Engineer: The target is an anti-sigma factor antagonist from unclassified Acidobacteriota, possibly just one domain of it, and the binder is a 93-residue minibinder.

Target: MSLDIKSREERGVTVVVPRGRLTLDYGSRLHDEVKRVVEGGARRVLIDLSAVDYVDSHGLGQMVACQTTLRRHEGQLRFAGLNEKVHRLMEMTSIPRILQFDSDLPTGLSKLAGTA

Starting design: SPEEDMKEIMLLRARLLRIILKNVIEEADEEDEDLVEKMLRFYRKATRLVRRFYRGGEPDEEELKRIYRRAREAIEEFLDAFLELQKRQRRRR

Structure prediction before any mutation:
């Protein structure tokens, strides 16, 4: 029914975890949280979508806005934890051309953390 | 139907492009104006083509396929410009 977003640090990566629905009703809350952590110095960000029930075109737009923010600060952004609805929406919209998705959190985390 | 599916997909894509463009404009620097203008041009083209699905005129199946193809091409050009914008922003810092 609502949207809750929490962030944590893991292996030098900021993991942003939205929980609930990424829709018009919640405005720019995902992008706002990403801006906050980037302003705090984060440059390697992973958005864990595994607790996201639903995404509409506004939610996808927020994900793209997060990418733009990271690019402007020379950071990296990845997404993990896709559900069936989000996967279908991505295929219909060509979003994989512009966002980096991983099958699961450990994979995305490893790619961002590297050996450093 | 296949024709209604094509219309719905194109509408979804146009809505997503509008959101992307709005975010880009809000964060763009003067150095990005050429690519933002290019994105806006292709967004307008895509939007105009999508509206032809919903106006009257009753285009036949072949015309609908051509409109769908042209709209998809405009959307792909938009995304190309967006990717170039991201590359430029990455290099700037």
């Amino acid at each position: 029914m609502s949207l809750d977003i929490k962030s944590r640090e893991e292996r030098g990566v900021t993991v942003v975890v939205p929980r609930g629905r990424l829709t018009l009703d919640y405005g720019s809350r995902l992008h706002d949280e990403v801006k906050r952590v980037v302003e705090g110095g984060a440059r390697r960000v992973l958005i864990d979508l595994s607790a996201v029930d639903y995404v509409d075109s506004h939610g996808l737009g927020q994900m793209v806005a997060c990418q733009t923010t990271l690019r402007r600060h020379e950071g990296q952004l990845r997404f993990a934890g896709l559900n069936e609805k989000v996967h279908r929406l991505m295929e219909m919209t060509s979003i994989p051309r512009i966002l980096q998705f991983d099958s699961d959190l450990p994979t995305g985390l490893s790619k961002l953390a590297g050996t450093a | 139907s296949p024709e209604e599916d094509m219309k719905e997909i194109m509408l979804l894509r146009a809505r997503l492009l509008r959101i992307i463009l709005k975010n880009v404009i809000e964060e763009a620097d003067e150095e990005d104006e050429d690519l933002v203008e290019k994105m806006l041009r292709f967004y307008r083209k895509a939007t105009r083509l999508v509206r032809r699905f919903y106006r009257g005129g009753e285009p036949d199946e072949e015309e609908l396929k051509r409109i769908y193809r042209r709209a998809r091409e405009a959307i792909e050009e938009f995304l190309d410009a967006f990717l170039e914008l991201q590359k430029r922003q990455r290099r700037r810092r």

How does this design sit on the target?

Analyst: It has no well-defined position, so none of its contacts can be trusted. Every structure and binding effect we discuss is predicted by computation, not measured in a laboratory.

Engineer: What does L12R do, in the binder's first helix?

Analyst: Leu12 has no reliable partner, and with arginine there, predicted binding is reduced. The variant does not settle on the target either, so contacts offer no explanation.

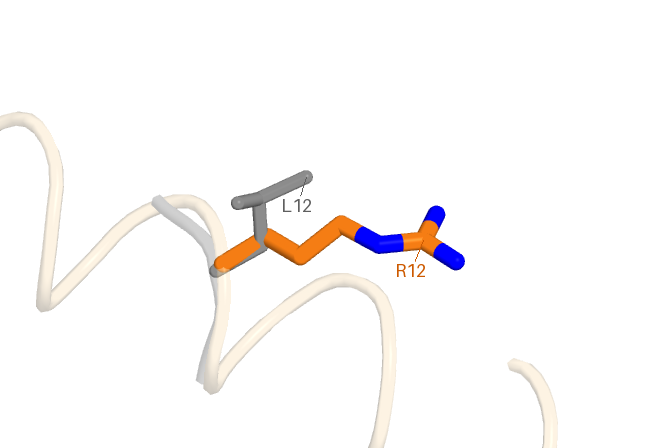
L12R with the old binder laid onto the new pose, the old side chain gray and the new one orange; target residues, blue in close-ups, are too distant to appear. In every panel, a dashed line is a polar contact in that particular model; the discussion ignores those that don't recur across predictions.

Engineer: And F82A/R90M, in the third helix?

Analyst: Neither Phe82 nor Arg90 has a known contact. Computed binding goes down, and the placement stays uncertain. Losing a large aromatic side chain may matter, but the two replacements cannot be separated.

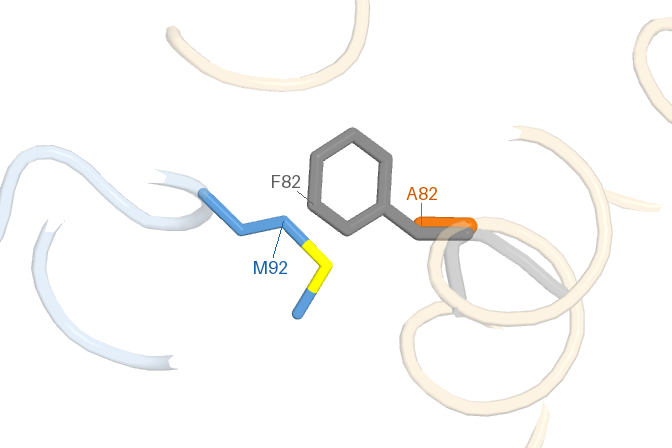
F82A with target Met92, the old binder laid onto the new pose.

Engineer: What about L16H/Q86G?

Analyst: Leu16 in the first helix and Gln86 in the third also lack defined partners. This variant is expected to be a weaker binder, still without a clear position. Histidine is more polar than leucine and glycine tends to destabilize helices, so either could contribute.

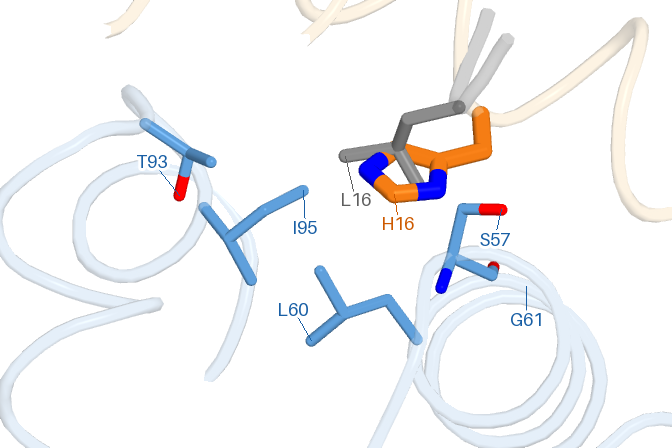
L16H with target Ser57, Leu60, Gly61, Thr93 and Ile95.

Engineer: Suppose we return to Leu12 with L12I.

Analyst: From the same unsettled start, predicted binding is essentially unchanged, and no dependable pose emerges. Isoleucine preserves leucine's size and hydrophobicity, which may be why it is tolerated where arginine is not. The starting design stays.

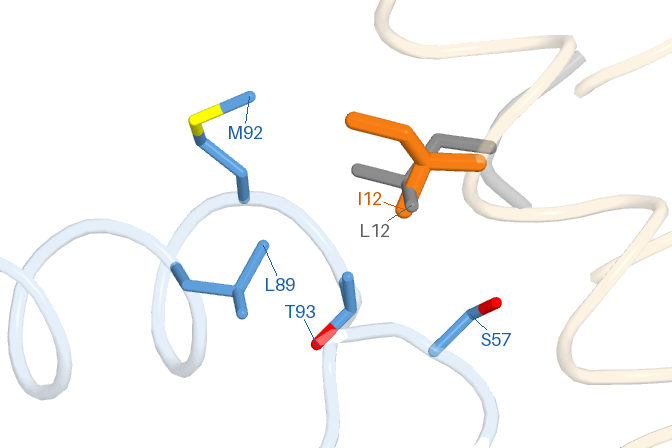
L12I with target Ser57, Leu89, Met92 and Thr93.

Engineer: What happens with R90D?

Analyst: This reverses the charge of Arg90, which has no established contact. Predicted binding is improved, and the binder now takes a defined position, with Asp90 forming a salt bridge to target Arg71. A likely repulsion between arginines has become an attraction. This is the best design so far.

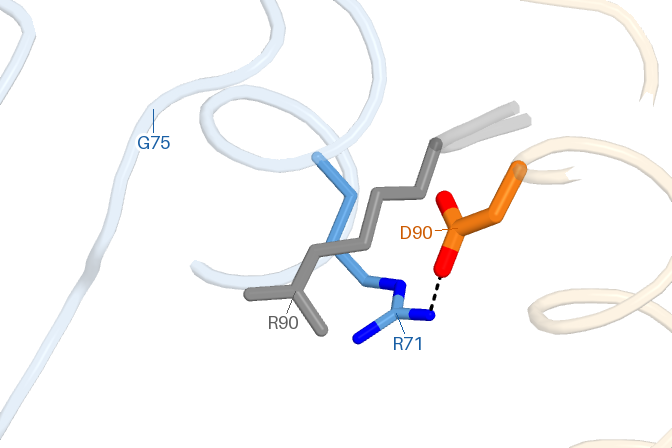
R90D with target Arg71 and Gly75.

Engineer: Building on that, how does I20V/F82M fare?

Analyst: Binder Ile20 and Phe82 both rest against target Val64, and Phe82 also meets Ile98. Predicted affinity decreases, and the pose becomes unreliable. Valine is shorter and methionine lacks the broad ring, so the pair probably covers this hydrophobic patch less well.

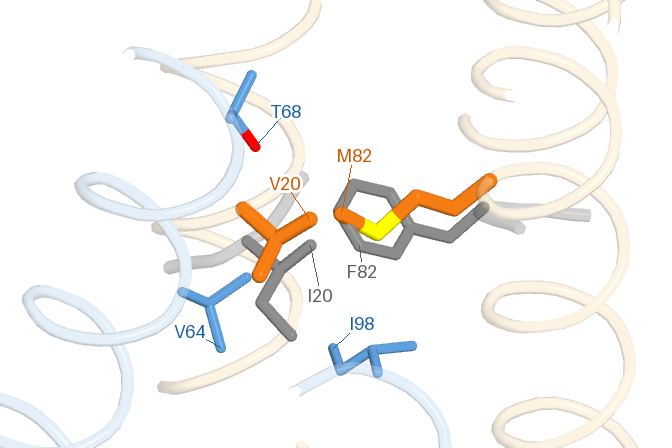
I20V/F82M with target Val64, Thr68 and Ile98.

Engineer: And I20L/E27Q?

Analyst: Ile20 lies on target Val64, while Glu27, further along the first helix, has a salt bridge to target Arg72. Computed binding holds about level. Leu20 reaches both Val64 and Ile98, but Gln27 only grazes Thr68 and Arg72. Elsewhere, binder Arg15 and Leu79 gain packing while Leu12, Leu16 and Phe82 lose some. The shifts may cancel, and the variant is not kept.

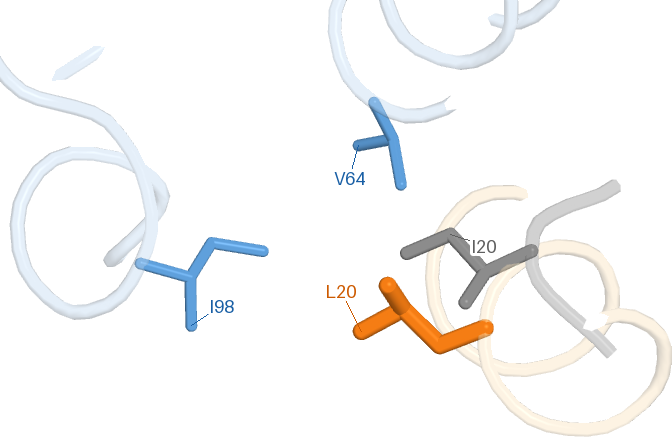
I20L with target Val64 and Ile98.

Engineer: What does L79N/D90E do?

Analyst: Binder Leu79 lightly brushes target Thr93, Ser94, Arg97 and Ile98, and Asp90 pairs with Arg71. Predicted binding is sharply reduced, and the binder loses its clear placement. Glutamate keeps the charge, so I suspect the small, polar asparagine beside Ile98, although a longer acid could also misalign the salt bridge.

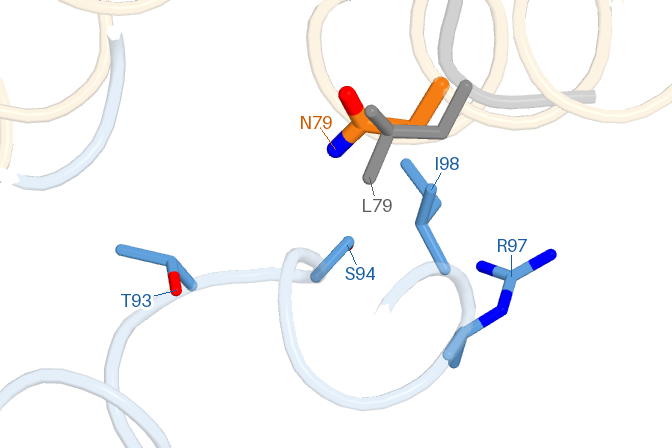
L79N with target Thr93, Ser94, Arg97 and Ile98.

Engineer: How about E27D/Q86H?

Analyst: Glu27 pairs with target Arg72, and binder Gln86 leans on target Arg71. Predicted affinity barely moves. Asp27 retains the salt bridge and packs against Arg72, while His86 keeps the Arg71 packing and adds a hydrogen bond. Both seem to do much the same job as before, and neither is carried forward.

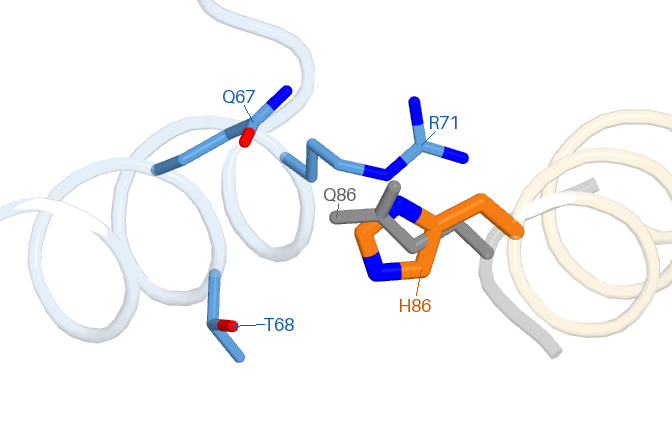
Q86H with target Gln67, Thr68 and Arg71.

Engineer: And L12S/R93K?

Analyst: Binder Leu12 nestles against target Ser57, Leu89 and Thr93. Arg93, at the binder's tip, hydrogen-bonds to the backbone of target Arg71 and touches Arg72 and Glu74. Computed binding goes down, with no trustworthy pose left. Serine's loss of hydrophobic bulk is the likelier cause, since lysine preserves the charge, but this pair cannot prove it.

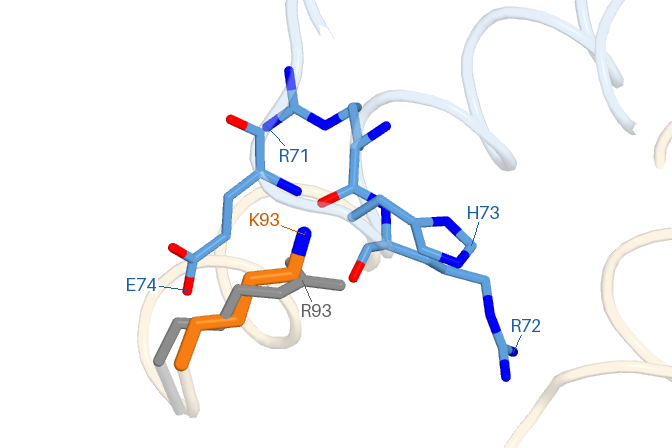
R93K with target Arg71, Arg72, His73 and Glu74, the variant laid onto the earlier design's pose.

Engineer: What comes of R13S/Q86Y?

Analyst: Binder Arg13 donates a hydrogen bond to the backbone of target Met92, and Gln86 lies against Arg71. The variant is expected to be a weaker binder, and its position is uncertain. Serine is probably too short to reach that backbone, and tyrosine may be too bulky where histidine fits.

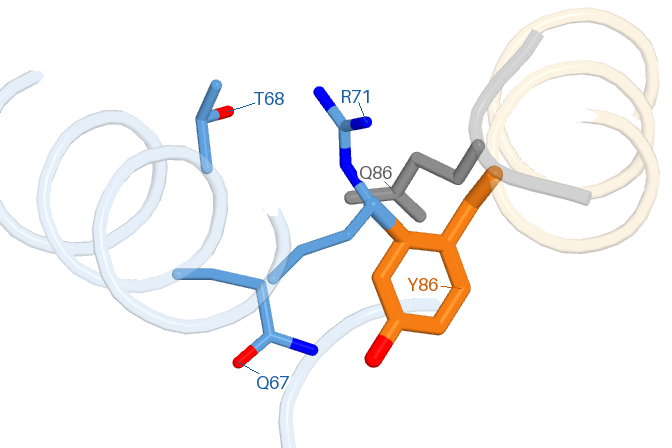
Q86Y with target Gln67, Thr68 and Arg71.

Engineer: What about N23Q/E76V?

Analyst: Binder Asn23 just skims target Gly61 and Ala65. Glu76, in the third helix, hydrogen-bonds to target Ser94 and holds Arg97 through a salt bridge and a backbone hydrogen bond. Predicted affinity increases greatly, making this the best design so far.

Gln23 hydrogen-bonds to the Gly61 backbone and packs against Ala65, plausibly thanks to its extra length. Val76 simply rests on Arg97, so the old polar bonds appear dispensable. Binder Ile19 gains contact with Ser57, while Leu12 leaves Thr93 and Leu16 leaves Ile95. Neither replacement can take the credit alone.

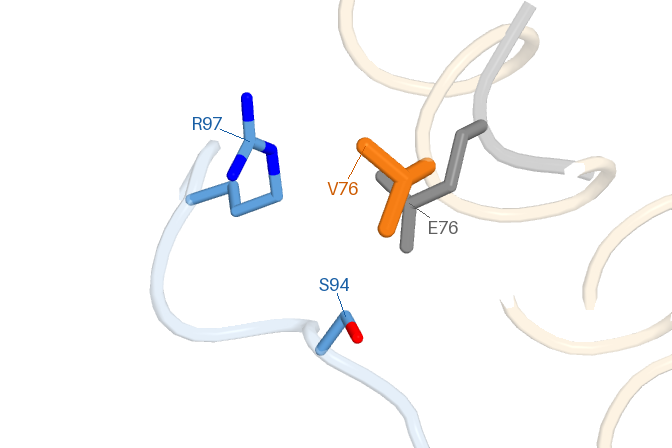
E76V with target Ser94 and Arg97.

Engineer: On that design, what does E27D/R93K do?

Analyst: Binder Glu27 and Arg93 both meet target Arg72, by a salt bridge and by packing, respectively. Predicted binding is about unchanged, so the pair is not kept. Asp27 maintains the bridge, Lys93 keeps the packing and hydrogen-bonds to the Arg71 backbone, and Leu16 regains Ile95. Lysine's being tolerated here points further toward serine as the problem in L12S/R93K.

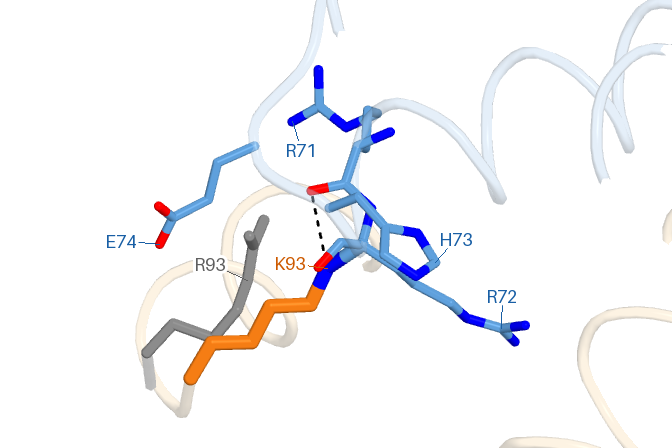
R93K with target Arg71, Arg72, His73 and Glu74.

Engineer: And E58G?

Analyst: Glu58 sits in a binder loop with no consistent target contact. Computed binding goes down steeply. Gly58 has no steady partner either, and binder Leu12 and Leu16 actually gain packing, so the contacts do not explain the drop. A more flexible loop might hold the helices less firmly, but that is conjecture.

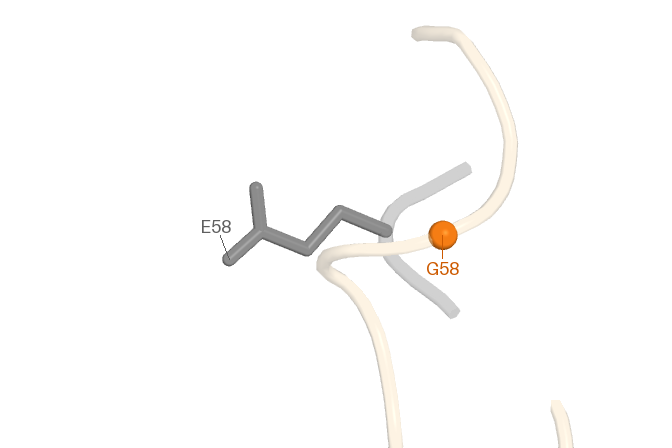
E58G with the old binder laid onto the new pose and no target residue near enough to draw.

Engineer: How does E27L/I75M fare?

Analyst: Glu27 has its salt bridge to target Arg72, and Ile75, in the third helix, touches target Thr93. This is expected to be a stronger binder and becomes the best design so far. Leu27 packs against Arg72, and Met75 stays on Thr93. Binder Leu16 also picks up Ile95, and binder Arg93 picks up Glu74. Position 27 apparently needs no charge, though the gain could come from either replacement.

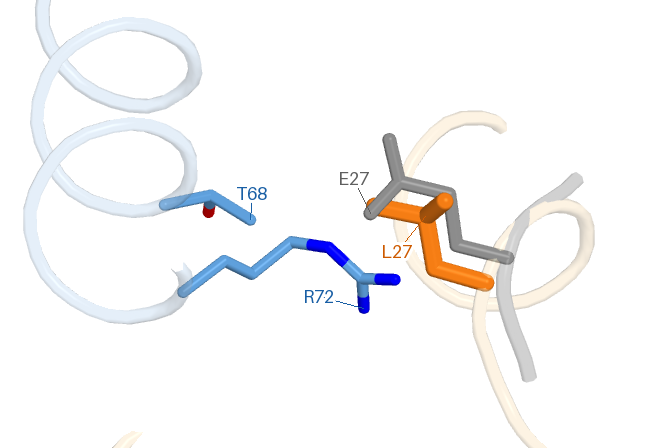
E27L with target Thr68 and Arg72.

Engineer: What about M75S/L79Y?

Analyst: Binder Met75 rests on target Thr93, and Leu79 on Ser94 and Ile98. Predicted binding is improved, so this takes over as the best design so far. Ser75 makes no lasting contact, but Tyr79 spreads across Ser94, Ile95, Arg97 and Ile98 and hydrogen-bonds to the Thr93 backbone.

Binder Arg13, Asp80 and Leu83 gain packing on Thr93, Arg97 and Ile98, respectively, while the Ile95 and Glu74 contacts just gained are lost. The ring probably fills space that leucine or asparagine cannot, and the smaller serine may make room for it.

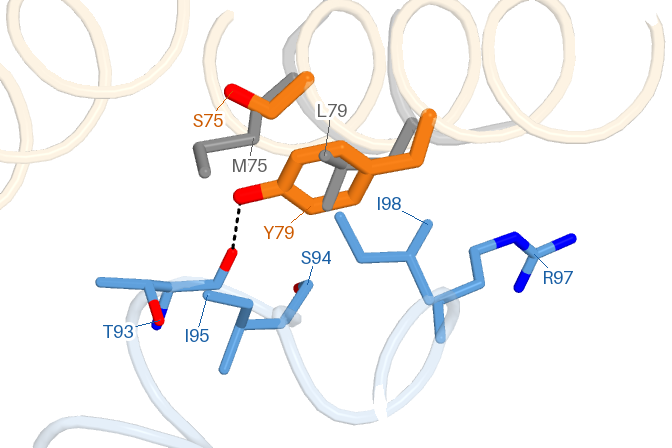
M75S/L79Y with target Thr93, Ser94, Ile95, Arg97 and Ile98.

Engineer: And E61M/F82Y?

Analyst: Glu61, in the binder's third helix, has no regular target partner, while Phe82 covers target Val64 and Ile98. Predicted affinity decreases. Met61 likewise stays clear of the target, and Tyr82 keeps the packing and adds a hydrogen bond to Thr68, so the contacts give no clear cause. Burying a hydroxyl may be costly, or losing Glu61 may disturb the binder itself.

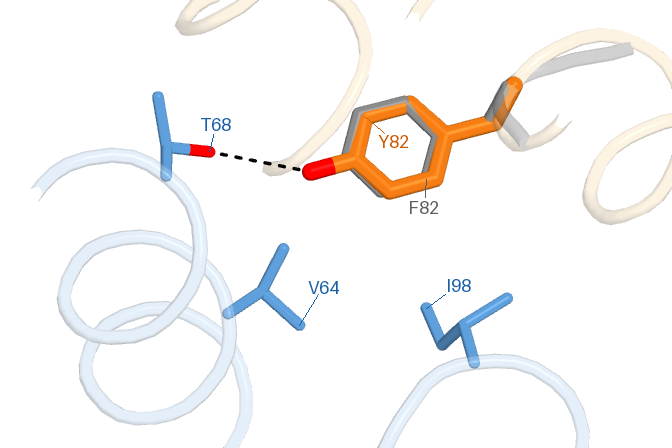
F82Y with target Val64, Thr68 and Ile98.

Engineer: Which design comes out best overall?

Analyst: The one carrying N23Q/E27L/I75S/E76V/L79Y/R90D. It is expected to be a far stronger binder than the start, and its modelled interface is well defined.

Final design: SPEEDMKEIMLLRARLLRIILKQVIELADEEDEDLVEKMLRFYRKATRLVRRFYRGGEPDEEELKRIYRRAREASVEFYDAFLELQKRQDRRR

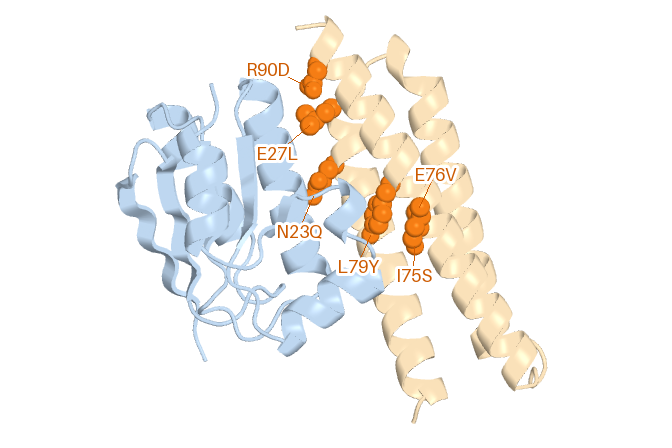
The final complex, with the target pale blue, the binder pale orange and side chains that differ from the start as orange spheres.

Engineer: So what does this target want from a binder?

Analyst: The predictions favor two helices laying hydrophobic side chains across a mostly helical surface. From the binder's first helix, Ile9 meets target Met92, Leu12 meets Leu89, Leu16 meets Leu60, Ile19 meets Ser57 and Ile20 meets Val64. From the third, Phe82 covers Val64 and Ile98, Leu83 joins it on Ile98, and Tyr79 fills the stretch from Thr93 to Ile98.

They also favor polar side chains long enough to reach the target's backbone: Arg13 to Met92, Gln23 to Gly61 and Tyr79 to Thr93. Acids suit two of the target's arginines, with Asp90 at Arg71 and Asp80 at Arg97, and Asp90 is the only gain traced to a single replacement. Binder positions 27 and 76 do well with nonpolar residues, and position 86 accepts glutamine or histidine.

The predictions argue against arginine at binder position 90 and glycine at loop position 58. Small or polar residues at 12, 16 and 79, a short one at 13, and replacements for Phe82 also look unfavorable, though most of that evidence comes from paired replacements. An added hydrogen bond alone is no assurance that predicted binding goes up.